# Tuning an antibody against an FkbM family methyltransferase

The target, an FkbM family methyltransferase from Bacteroidota: MKQVIKKDSNCIDVGAHKGEILSQIIRLAPEGTHFAFEPIPALFENLKNNFPQVTLYPYALCNSKGESYFQWVKNAPAYSGLKKRTYAVQMPEIDQIRVETERLDQVIPENTRIDFIKIDVEGAEFEVLKGAERILRDNSPIIIFECGLGASEFYMTDPNEVFTFFQNLNLNIYTLEGFIKKQLPLSKELFLNMYQQNSEYYFVVSP

The starting antibody Fv, heavy and light variable domains: VH: QVQLVESGGGLVKPGGSLRLSCAASGFDFSSHFMTWIRQAPGQGLEWVSYITSKRGRGYYADSVKGRFTISRDNAKNSLFLQMNSLRVEDTAVYYCARNKNYSSLDVWGQGTTVTVSS VL: DIQMTQSPSSLSASVGDRVTITCRASQSIYQYVNWYQQKPGKAPKLLIYAASKLQSGVPSRFSGSGSGTDFTLTISSLQPEDFATYYCQQSFGDSKPTFGQGTRLEIK

Modelled complex:
Amino acid sequence: MKQVIKKDSNCIDVGAHKGEILSQIIRLAPEGTHFAFEPIPALFENLKNNFPQVTLYPYALCNSKGESYFQWVKNAPAYSGLKKRTYAVQMPEIDQIRVETERLDQVIPENTRIDFIKIDVEGAEFEVLKGAERILRDNSPIIIFECGLGASEFYMTDPNEVFTFFQNLNLNIYTLEGFIKKQLPLSKELFLNMYQQNSEYYFVVSP
Amino acid sequence: QVQLVESGGGLVKPGGSLRLSCAASGFDFSSHFMTWIRQAPGQGLEWVSYITSKRGRGYYADSVKGRFTISRDNAKNSLFLQMNSLRVEDTAVYYCARNKNYSSLDVWGQGTTVTVSS
Amino acid sequence: DIQMTQSPSSLSASVGDRVTITCRASQSIYQYVNWYQQKPGKAPKLLIYAASKLQSGVPSRFSGSGSGTDFTLTISSLQPEDFATYYCQQSFGDSKPTFGQGTRLEIK
């Protein structure tokens, strides 16, 4: 984040949770306009109170507008998401809550520059990305998204489609370490291998 | 010290062409979306086109799509509007504007007048 | 396209009056409304963005409110320099920008 966020960068935090990333965004970009999304009501209210300068929405982002059910994991809220998944906690406490879904392209004003996007929605990352095609095409932002371990397989994510999606937008995929060290972007074959073997936790997308 | 200055307006016959220019100064031009707005005599404001930052992708109102082309030259801090196949209803003052937060237009030029008349 | 309807289309008021101008969107647009002031022969000037946020350098007598479909610009104590035409503008999502038809504020 520090290498790519400037004081006036406009940032989006998808899956803001307790606001850890959002705090860093505001510290690095105090002059920027920031948007955040958190569908869990208790977390959303805490974010509203702690970050009044941020434009906050209680939506679960995906590729369509509507209503859906959200799996709220009360004893490990970081694992909460639109689909059930394998949880790291013993005896998870799960409730279903009704949430509104939205596309990022619908919620972000058309003429607003977006420089950086963080996506951590426990496996729904590609659905978020598909709902953001305009923003990605128009802004070529730096994107950090978490994928792999115990989440993305429940959404039937095809890593071929992920790579092709970014390729069609003229965007490159990096490992987090590779991006920081200014290495070459991943080839399709290497990305597929890393994704399927779950050998990387974060990926960076950049022009 | 942020400033936008339009030029290139004038009188033209229907079917003619004009190229408007907007010179920008006092800010990082290449990192901003830019917009053209027009105002016909005695009328309200009408969005014409905007272009995204950097190399830029243009978007157009239906009334001008296919006839107008927005472009930018970041090395010269300049925004352009190429207007072809002009019609009488294109008569207006044309403003360039800088896009900011929530797609607000926080800086405007003084405008350049385009008159399309026989 | 999203239509923005301003009300009233014109009004007369005296210095010191509280003035309210409304803008209605043809669909919900969250808080994505910007307000502009335009004096005769001059370019518009941004007053309010995102329904309620005051642009830098704009006097605090200007305020905005609303969300969804109904939005309001308020001038709490009208000054001589406030006689102008006022426009709202939507900037919602995938929609092309549109302006209201304007409200002319005249001295009584």
């Amino acid at each position: 984040m520090k290498q790519v966020i400037k004081k006036d960068s406009n940032c989006i935090d998808v899956g803001a949770h307790k606001g850890e990333i959002l705090s860093q965004i505001i510290r690095l970009a105090p002059e920027g306009t920031h948007f955040a999304f958190e569908p869990i009501p208790a977390l959303f209210e805490n974010l509203k109170n702690n970050f009044p300068q941020v434009t906050l929405y209680p939506y679960a982002l995906c590729n369509s507008k509507g209503e859906s059910y959200f799996q709220w994991v009360k004893n490990a809220p970081a694992y909460s998401g639109l689909k059930k998944r394998t949880y790291a906690v013993q005896m998870p406490e799960i409730d279903q809550i009704r949430v509104e879904t939205e596309r990022l392209d619908q919620v972000i004003p058309e003429n607003t520059r977006i420089d950086f996007i963080k996506i951590d929605v426990e496996g729904a990352e590609f659905e978020v990305l598909k709902g953001a095609e305009r923003i990605l095409r128009d802004n070529s932002p730096i994107i950090i998204f978490e994928c792999g371990l115990g989440a993305s397989e429940f959404y039937m994510t095809d890593p071929n489609e992920v790579f092709t999606f970014f390729q069609n937008l003229n965007l490159n995929i990096y490992t987090l370490e590779g991006f920081i060290k200014k290495q070459l972007p991943l080839s399709k074959e290497l990305f597929l291998n890393m994704y399927q073997q779950n050998s990387e936790y974060y990926f960076v997308v950049s022009p | 010290q942020v400033q936008l200055v339009e030029s290139g307006g004038g009188l033209v016959k229907p079917g003619g062409s004009l190229r408007l220019s907007c010179a920008a100064s006092g800010f990082d031009f290449s990192s901003h979306f830019m917009t053209w707005i027009r105002q016909a005599p005695g009328q309200g404001l009408e969005w014409v086109s905007y272009i995204t930052s950097k190399r830029g992708r243009g978007y157009y109102a239906d009334s001008v799509k296919g006839r107008f082309t927005i472009s930018r030259d970041n090395a010269k801090n300049s925004l352009f509007l190429q207007m072809n196949s002009l019609r009488v209803e294109d008569t207006a003052v044309y403003y360039c504007a800088r896009n900011k937060n929530y797609s607000s237009l926080d800086v405007w030029g003084q405008g350049t007048t385009v008159t399309v008349s026989s | 396209d999203i239509q923005m309807t301003q009300s009233p289309s014109s009004l007369s008021a005296s210095v010191g009056d509280r003035v309210t101008i409304t803008c209605r969107a043809s669909q919900s647009i969250y808080q994505y409304v910007n307000w502009y002031q335009q004096k005769p022969g001059k370019a518009p000037k941004l007053l309010i963005y995102a329904a309620s946020k005051l642009q830098s350098g704009v006097p605090s007598r200007f305020s905005g409110s609303g969300s969804g479909t109904d939005f309001t610009l308020t001038i709490s104590s009208l000054q001589p320099e406030d006689f102008a035409t006022y426009y709202c503008q939507q900037s919602f999502g995938d929609s092309k920008p549109t302006f209201g038809q304007g409200t002319r504020l005249e001295i009584k």

The site centred on target residues R103 to R113, a short helix with flanking loops. To one side lay strands carrying T33, F35, T55 and Y57, and to the other a helix bearing R134, R137, D138 and N139. Numbering runs sequentially along each chain.

Nothing was measured in a lab: every structure and outcome here was computed.

## The heavy-chain loops and the charged helix

The first mutant, heavy-chain Y59L in CDR-H2, ranked worse than the starting design. The tyrosine had hydrogen-bonded to target R137 and D138 while resting against D138. Leucine has no polar group to offer that charged pair, a likely reason for the drop, though the mutant could not be placed reliably.

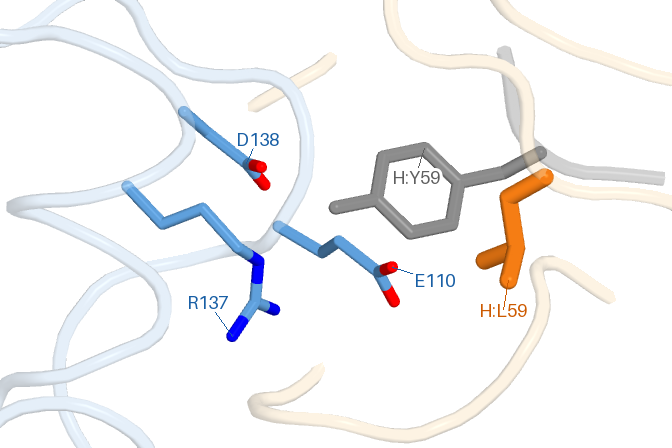
Heavy-chain Y59L near target E110, R137 and D138, with the old side chain in gray, the new one in orange and target residues in blue. Throughout, dashed lines are the polar contacts of just the one model drawn; the discussion ignores those that don't recur across predictions.

Heavy-chain S103N in CDR-H3 underperformed in silico. Serine had nestled against target N111, hydrogen-bonding to both N111 and T112. The new pose was uncertain, but asparagine may have been too large for so close a fit.

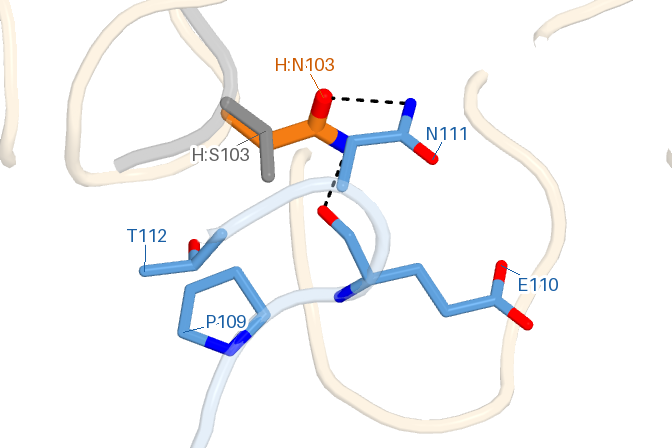
Heavy-chain S103N beside target P109, E110, N111 and T112.

Pairing heavy-chain Y102D with light-chain D94E gave a predicted loss. Y102 had lain on target T33 and F35 and hydrogen-bonded to T55, while D94, in CDR-L3, had formed salt bridges with target R103 and R134. Aspartate gives up the aromatic surface, and glutamate keeps the charge but extends it. Either could have hurt, and no dependable structure emerged.

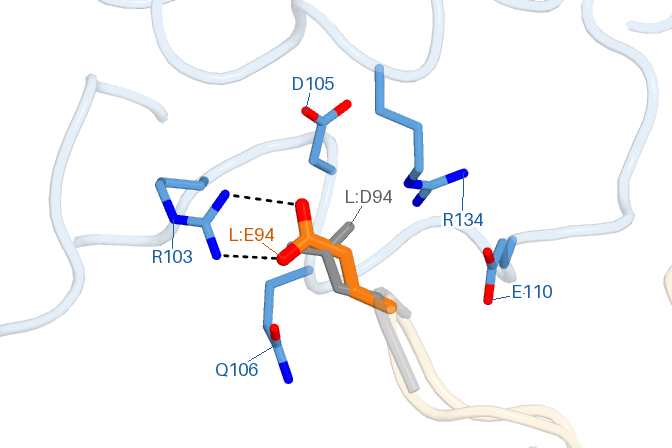
Light-chain D94E among target R103, D105, Q106, E110 and R134.

## The flanks of the central helix

With light-chain G93Y and S95Y together, the modelled interaction got weaker. G93 had made a backbone-to-backbone hydrogen bond with target E110, which S95 only brushed. The binding mode was unresolved, but large rings may have crowded this part of CDR-L3.

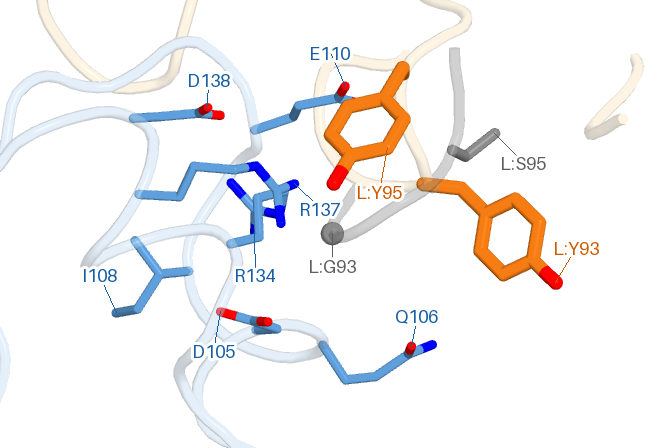
Light-chain G93Y and S95Y, laid onto the earlier design's pose, near target D105, Q106, E110 and R134.

A mutant combining light-chain Y30R and G93D ranked worse. Y30, in CDR-L1, had packed against target Y59 and V107 and hydrogen-bonded to E102. Arginine could in principle pair with E102, whereas aspartate at 93 would bring negative charge near target E110. Without a trustworthy pose, or either replacement alone, the cause stayed open.

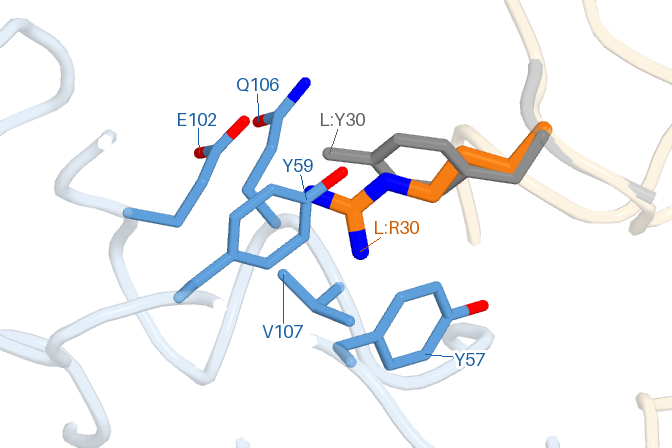
Light-chain Y30R, laid onto the earlier design's pose, near target Y57, Y59, E102 and V107.

Heavy-chain Y59F came out as a predicted loss. Its placement was uncertain, but phenylalanine differs from tyrosine only in lacking the hydroxyl. Together with the leucine result, this suggested that hydrogen bonding to target R137 and D138 mattered, and that a ring alone was not enough.

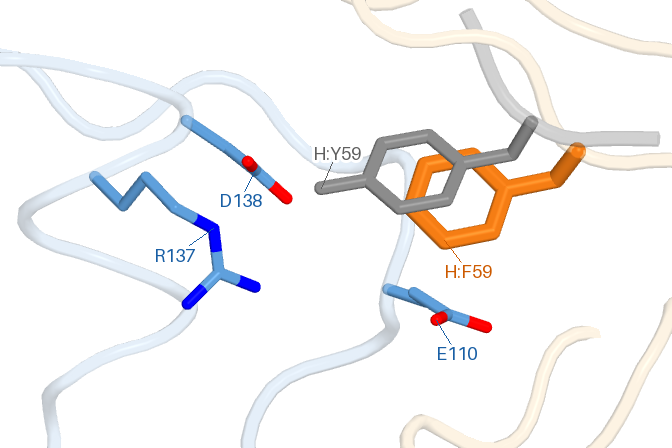
Heavy-chain Y59F near target E110, R137 and D138.

## Around target Q106 and V107

Light-chain F92H outperformed the starting sequence in silico and became the working design. Histidine packed on target Q106 as phenylalanine had, and neighbouring G93 gained a backbone hydrogen bond to Q106. A smaller, polar ring may have suited the glutamine better and let the loop settle.

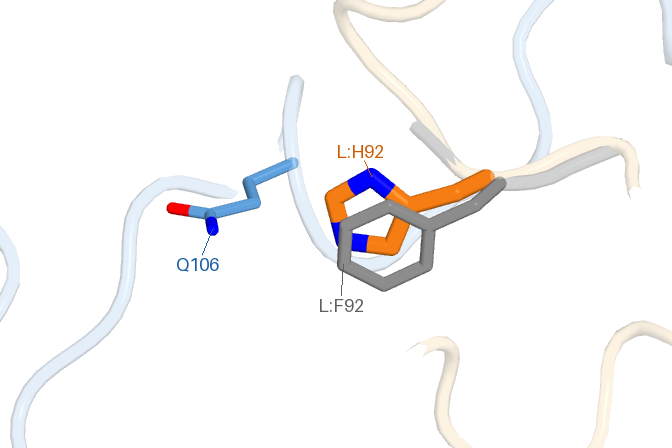
Light-chain F92H against target Q106.

Heavy-chain N99Y combined with light-chain Y32R ranked far worse than the working design. N99 had only grazed target N111. Y32 had been much more involved, hydrogen-bonding to target Y57 and the V107 backbone and packing on V107 and P109. Losing that ring was a plausible cause, though the pair yielded no reliable complex and their effects could not be separated.

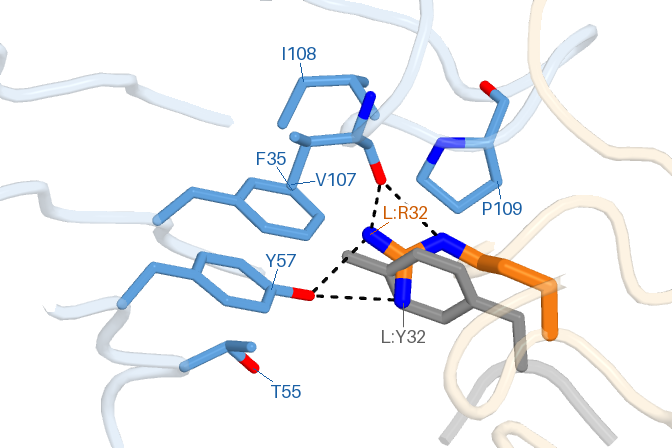
Light-chain Y32R near target Y57, V107 and P109.

Light-chain H92S with S95N left the ranking about level, and neither was kept. Serine made only glancing contact with target Q106, and the G93 bond to Q106 disappeared, but light-chain Y30 now leaned on that residue, perhaps compensating. Position 95 hydrogen-bonded to target E110 through its backbone both before and after.

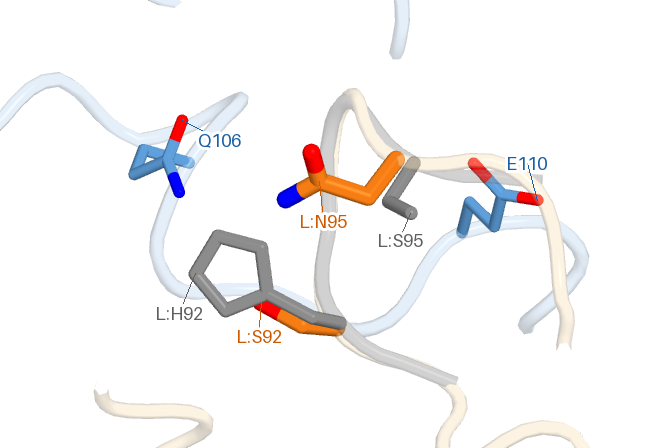
Light-chain H92S and S95N beside target Q106 and E110.

On its own, light-chain Y32R produced a large predicted loss, so it needed no help from heavy-chain N99Y to do damage. Again the pose was uncertain. Arginine can donate hydrogen bonds, but its flexible, charged side chain probably could not match the tyrosine's fit against target V107 and P109.

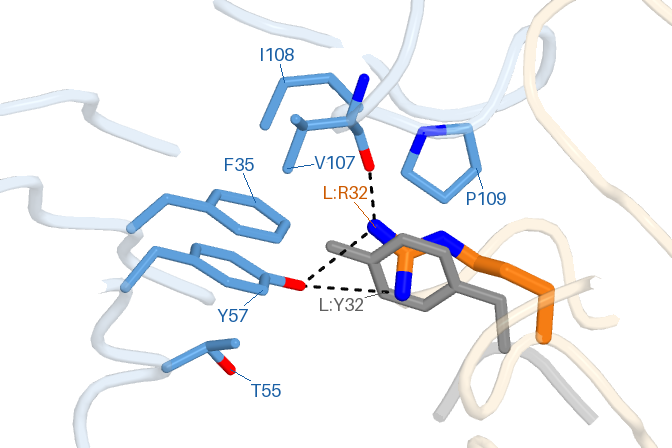
Light-chain Y32R near target F35, T55, Y57, V107 and P109.

## The E110 loop and the strand face

The modelled interaction got stronger with heavy-chain F33Y and light-chain Y30L, and both entered the working design. In CDR-H1, Y33 still packed on target N111 and R113 and added a hydrogen bond to N139. L30 kept the packing on target Y57 and V107 but lost touch with Y59 and E102. Meanwhile, light-chain H92 traded its packing on target Q106 for a bond to that residue's backbone, and G93 lost its own. The new hydroxyl was an appealing explanation, but neither replacement was tested alone.

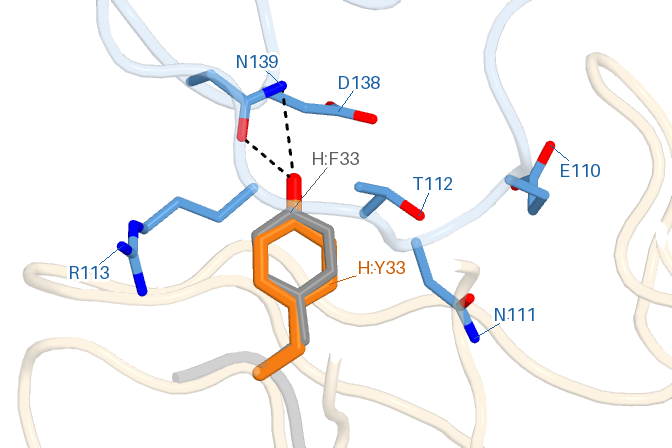
Heavy-chain F33Y near target N111, T112, R113 and N139.

Light-chain S91N brought a predicted gain and was carried forward. Asparagine kept serine's backbone-to-backbone bond with target E110 and also reached the E110 backbone with its side chain, so the extra length probably helped. Light-chain G93 regained its bond to target Q106, while heavy-chain S103 lost a backbone bond to T112.

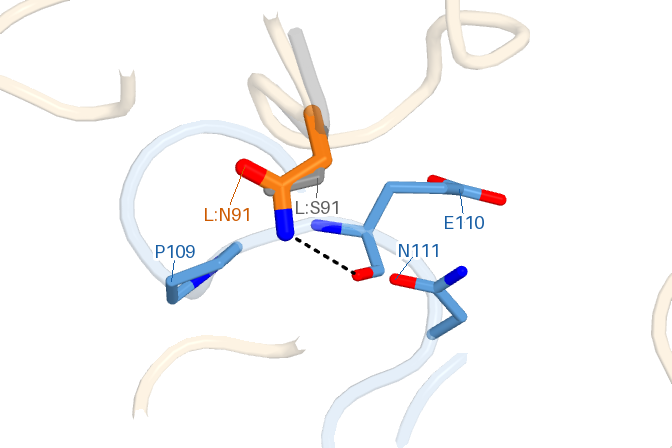
Light-chain S91N beside target P109, E110 and N111.

Heavy-chain S103G together with light-chain L30R ranked better, and the working design took on both. Glycine gave up serine's side-chain bonds along target E110 to T112, leaving a backbone bond to T112. R30 packed on target Y57, Y59 and V107, formed a salt bridge with E102, and hydrogen-bonded to Y59 and the Q106 backbone. It sat near the like-charged target K65, and light-chain G93 again let go of Q106.

Arginine's reach and charge plausibly helped, though glycine may also have eased a tight spot. In hindsight, G93D looked the likelier problem in the earlier arginine mutant, although the background had since changed.

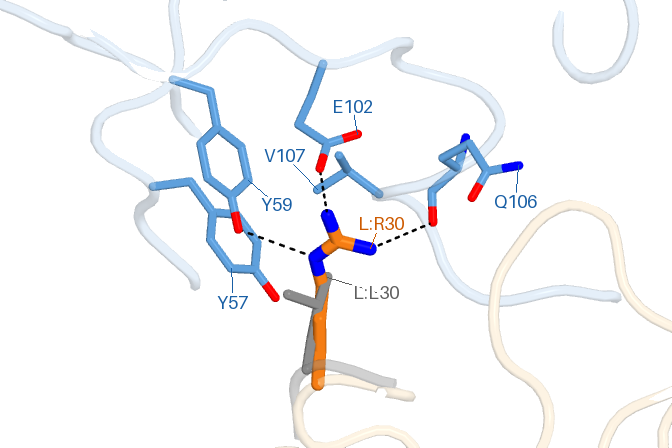
Light-chain L30R among target Y57, Y59, E102, Q106 and V107.

Light-chain Y32V underperformed in silico by a wide margin and was dropped. Valine still touched target P109 but could not make the hydrogen bonds to Y57 and the V107 backbone. Light-chain Q31 also lost its bond to target Y57, and heavy-chain Y102 came off P109. The tyrosine seemed to support its neighbours as well as gripping the target itself.

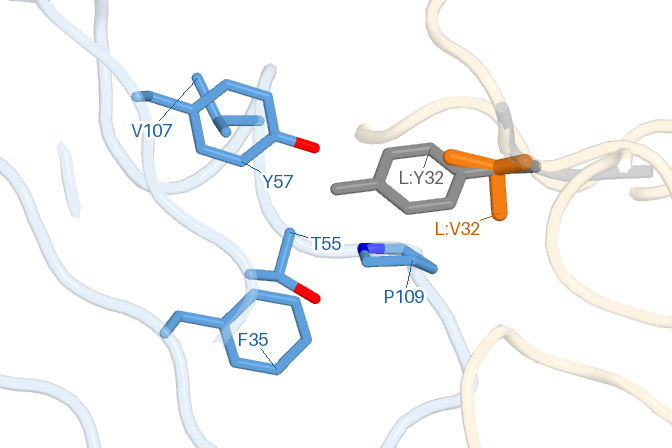
Light-chain Y32V near target Y57, V107 and P109.

## The interface as a whole

The best design carried heavy-chain F33Y and S103G with light-chain Y30R, S91N and F92H. It ranked far better than the start, with a confidently predicted interface.

Its sequences: VH: QVQLVESGGGLVKPGGSLRLSCAASGFDFSSHYMTWIRQAPGQGLEWVSYITSKRGRGYYADSVKGRFTISRDNAKNSLFLQMNSLRVEDTAVYYCARNKNYGSLDVWGQGTTVTVSS VL: DIQMTQSPSSLSASVGDRVTITCRASQSIRQYVNWYQQKPGKAPKLLIYAASKLQSGVPSRFSGSGSGTDFTLTISSLQPEDFATYYCQQNHGDSKPTFGQGTRLEIK

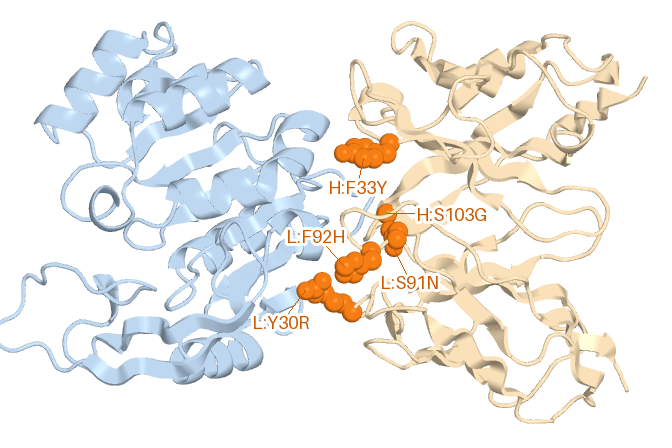
The whole final complex, with the target in pale blue, the binder in pale orange and side chains that differ from the start as orange spheres.

The predictions favored tyrosines that both pack and hydrogen-bond: above all light-chain Y32, at target Y57, V107 and P109, and also heavy-chain Y59, at target R137 and D138. They favored asparagine at light-chain 91 for the target's E110 backbone, and histidine over phenylalanine at light-chain 92 beside target Q106.

On evidence from paired replacements, they also leaned toward arginine at light-chain 30 facing target E102, tyrosine at heavy-chain 33 reaching target N139, and a very small residue at heavy-chain 103. Heavy-chain Y102 on the strands and light-chain D94 between the target's arginines looked worth keeping.

The clearest things to avoid were arginine or valine at light-chain 32, a purely hydrophobic side chain at heavy-chain 59, and asparagine at heavy-chain 103. Less certainly, the predictions argued against bulk or negative charge at light-chain 93, next to target E110.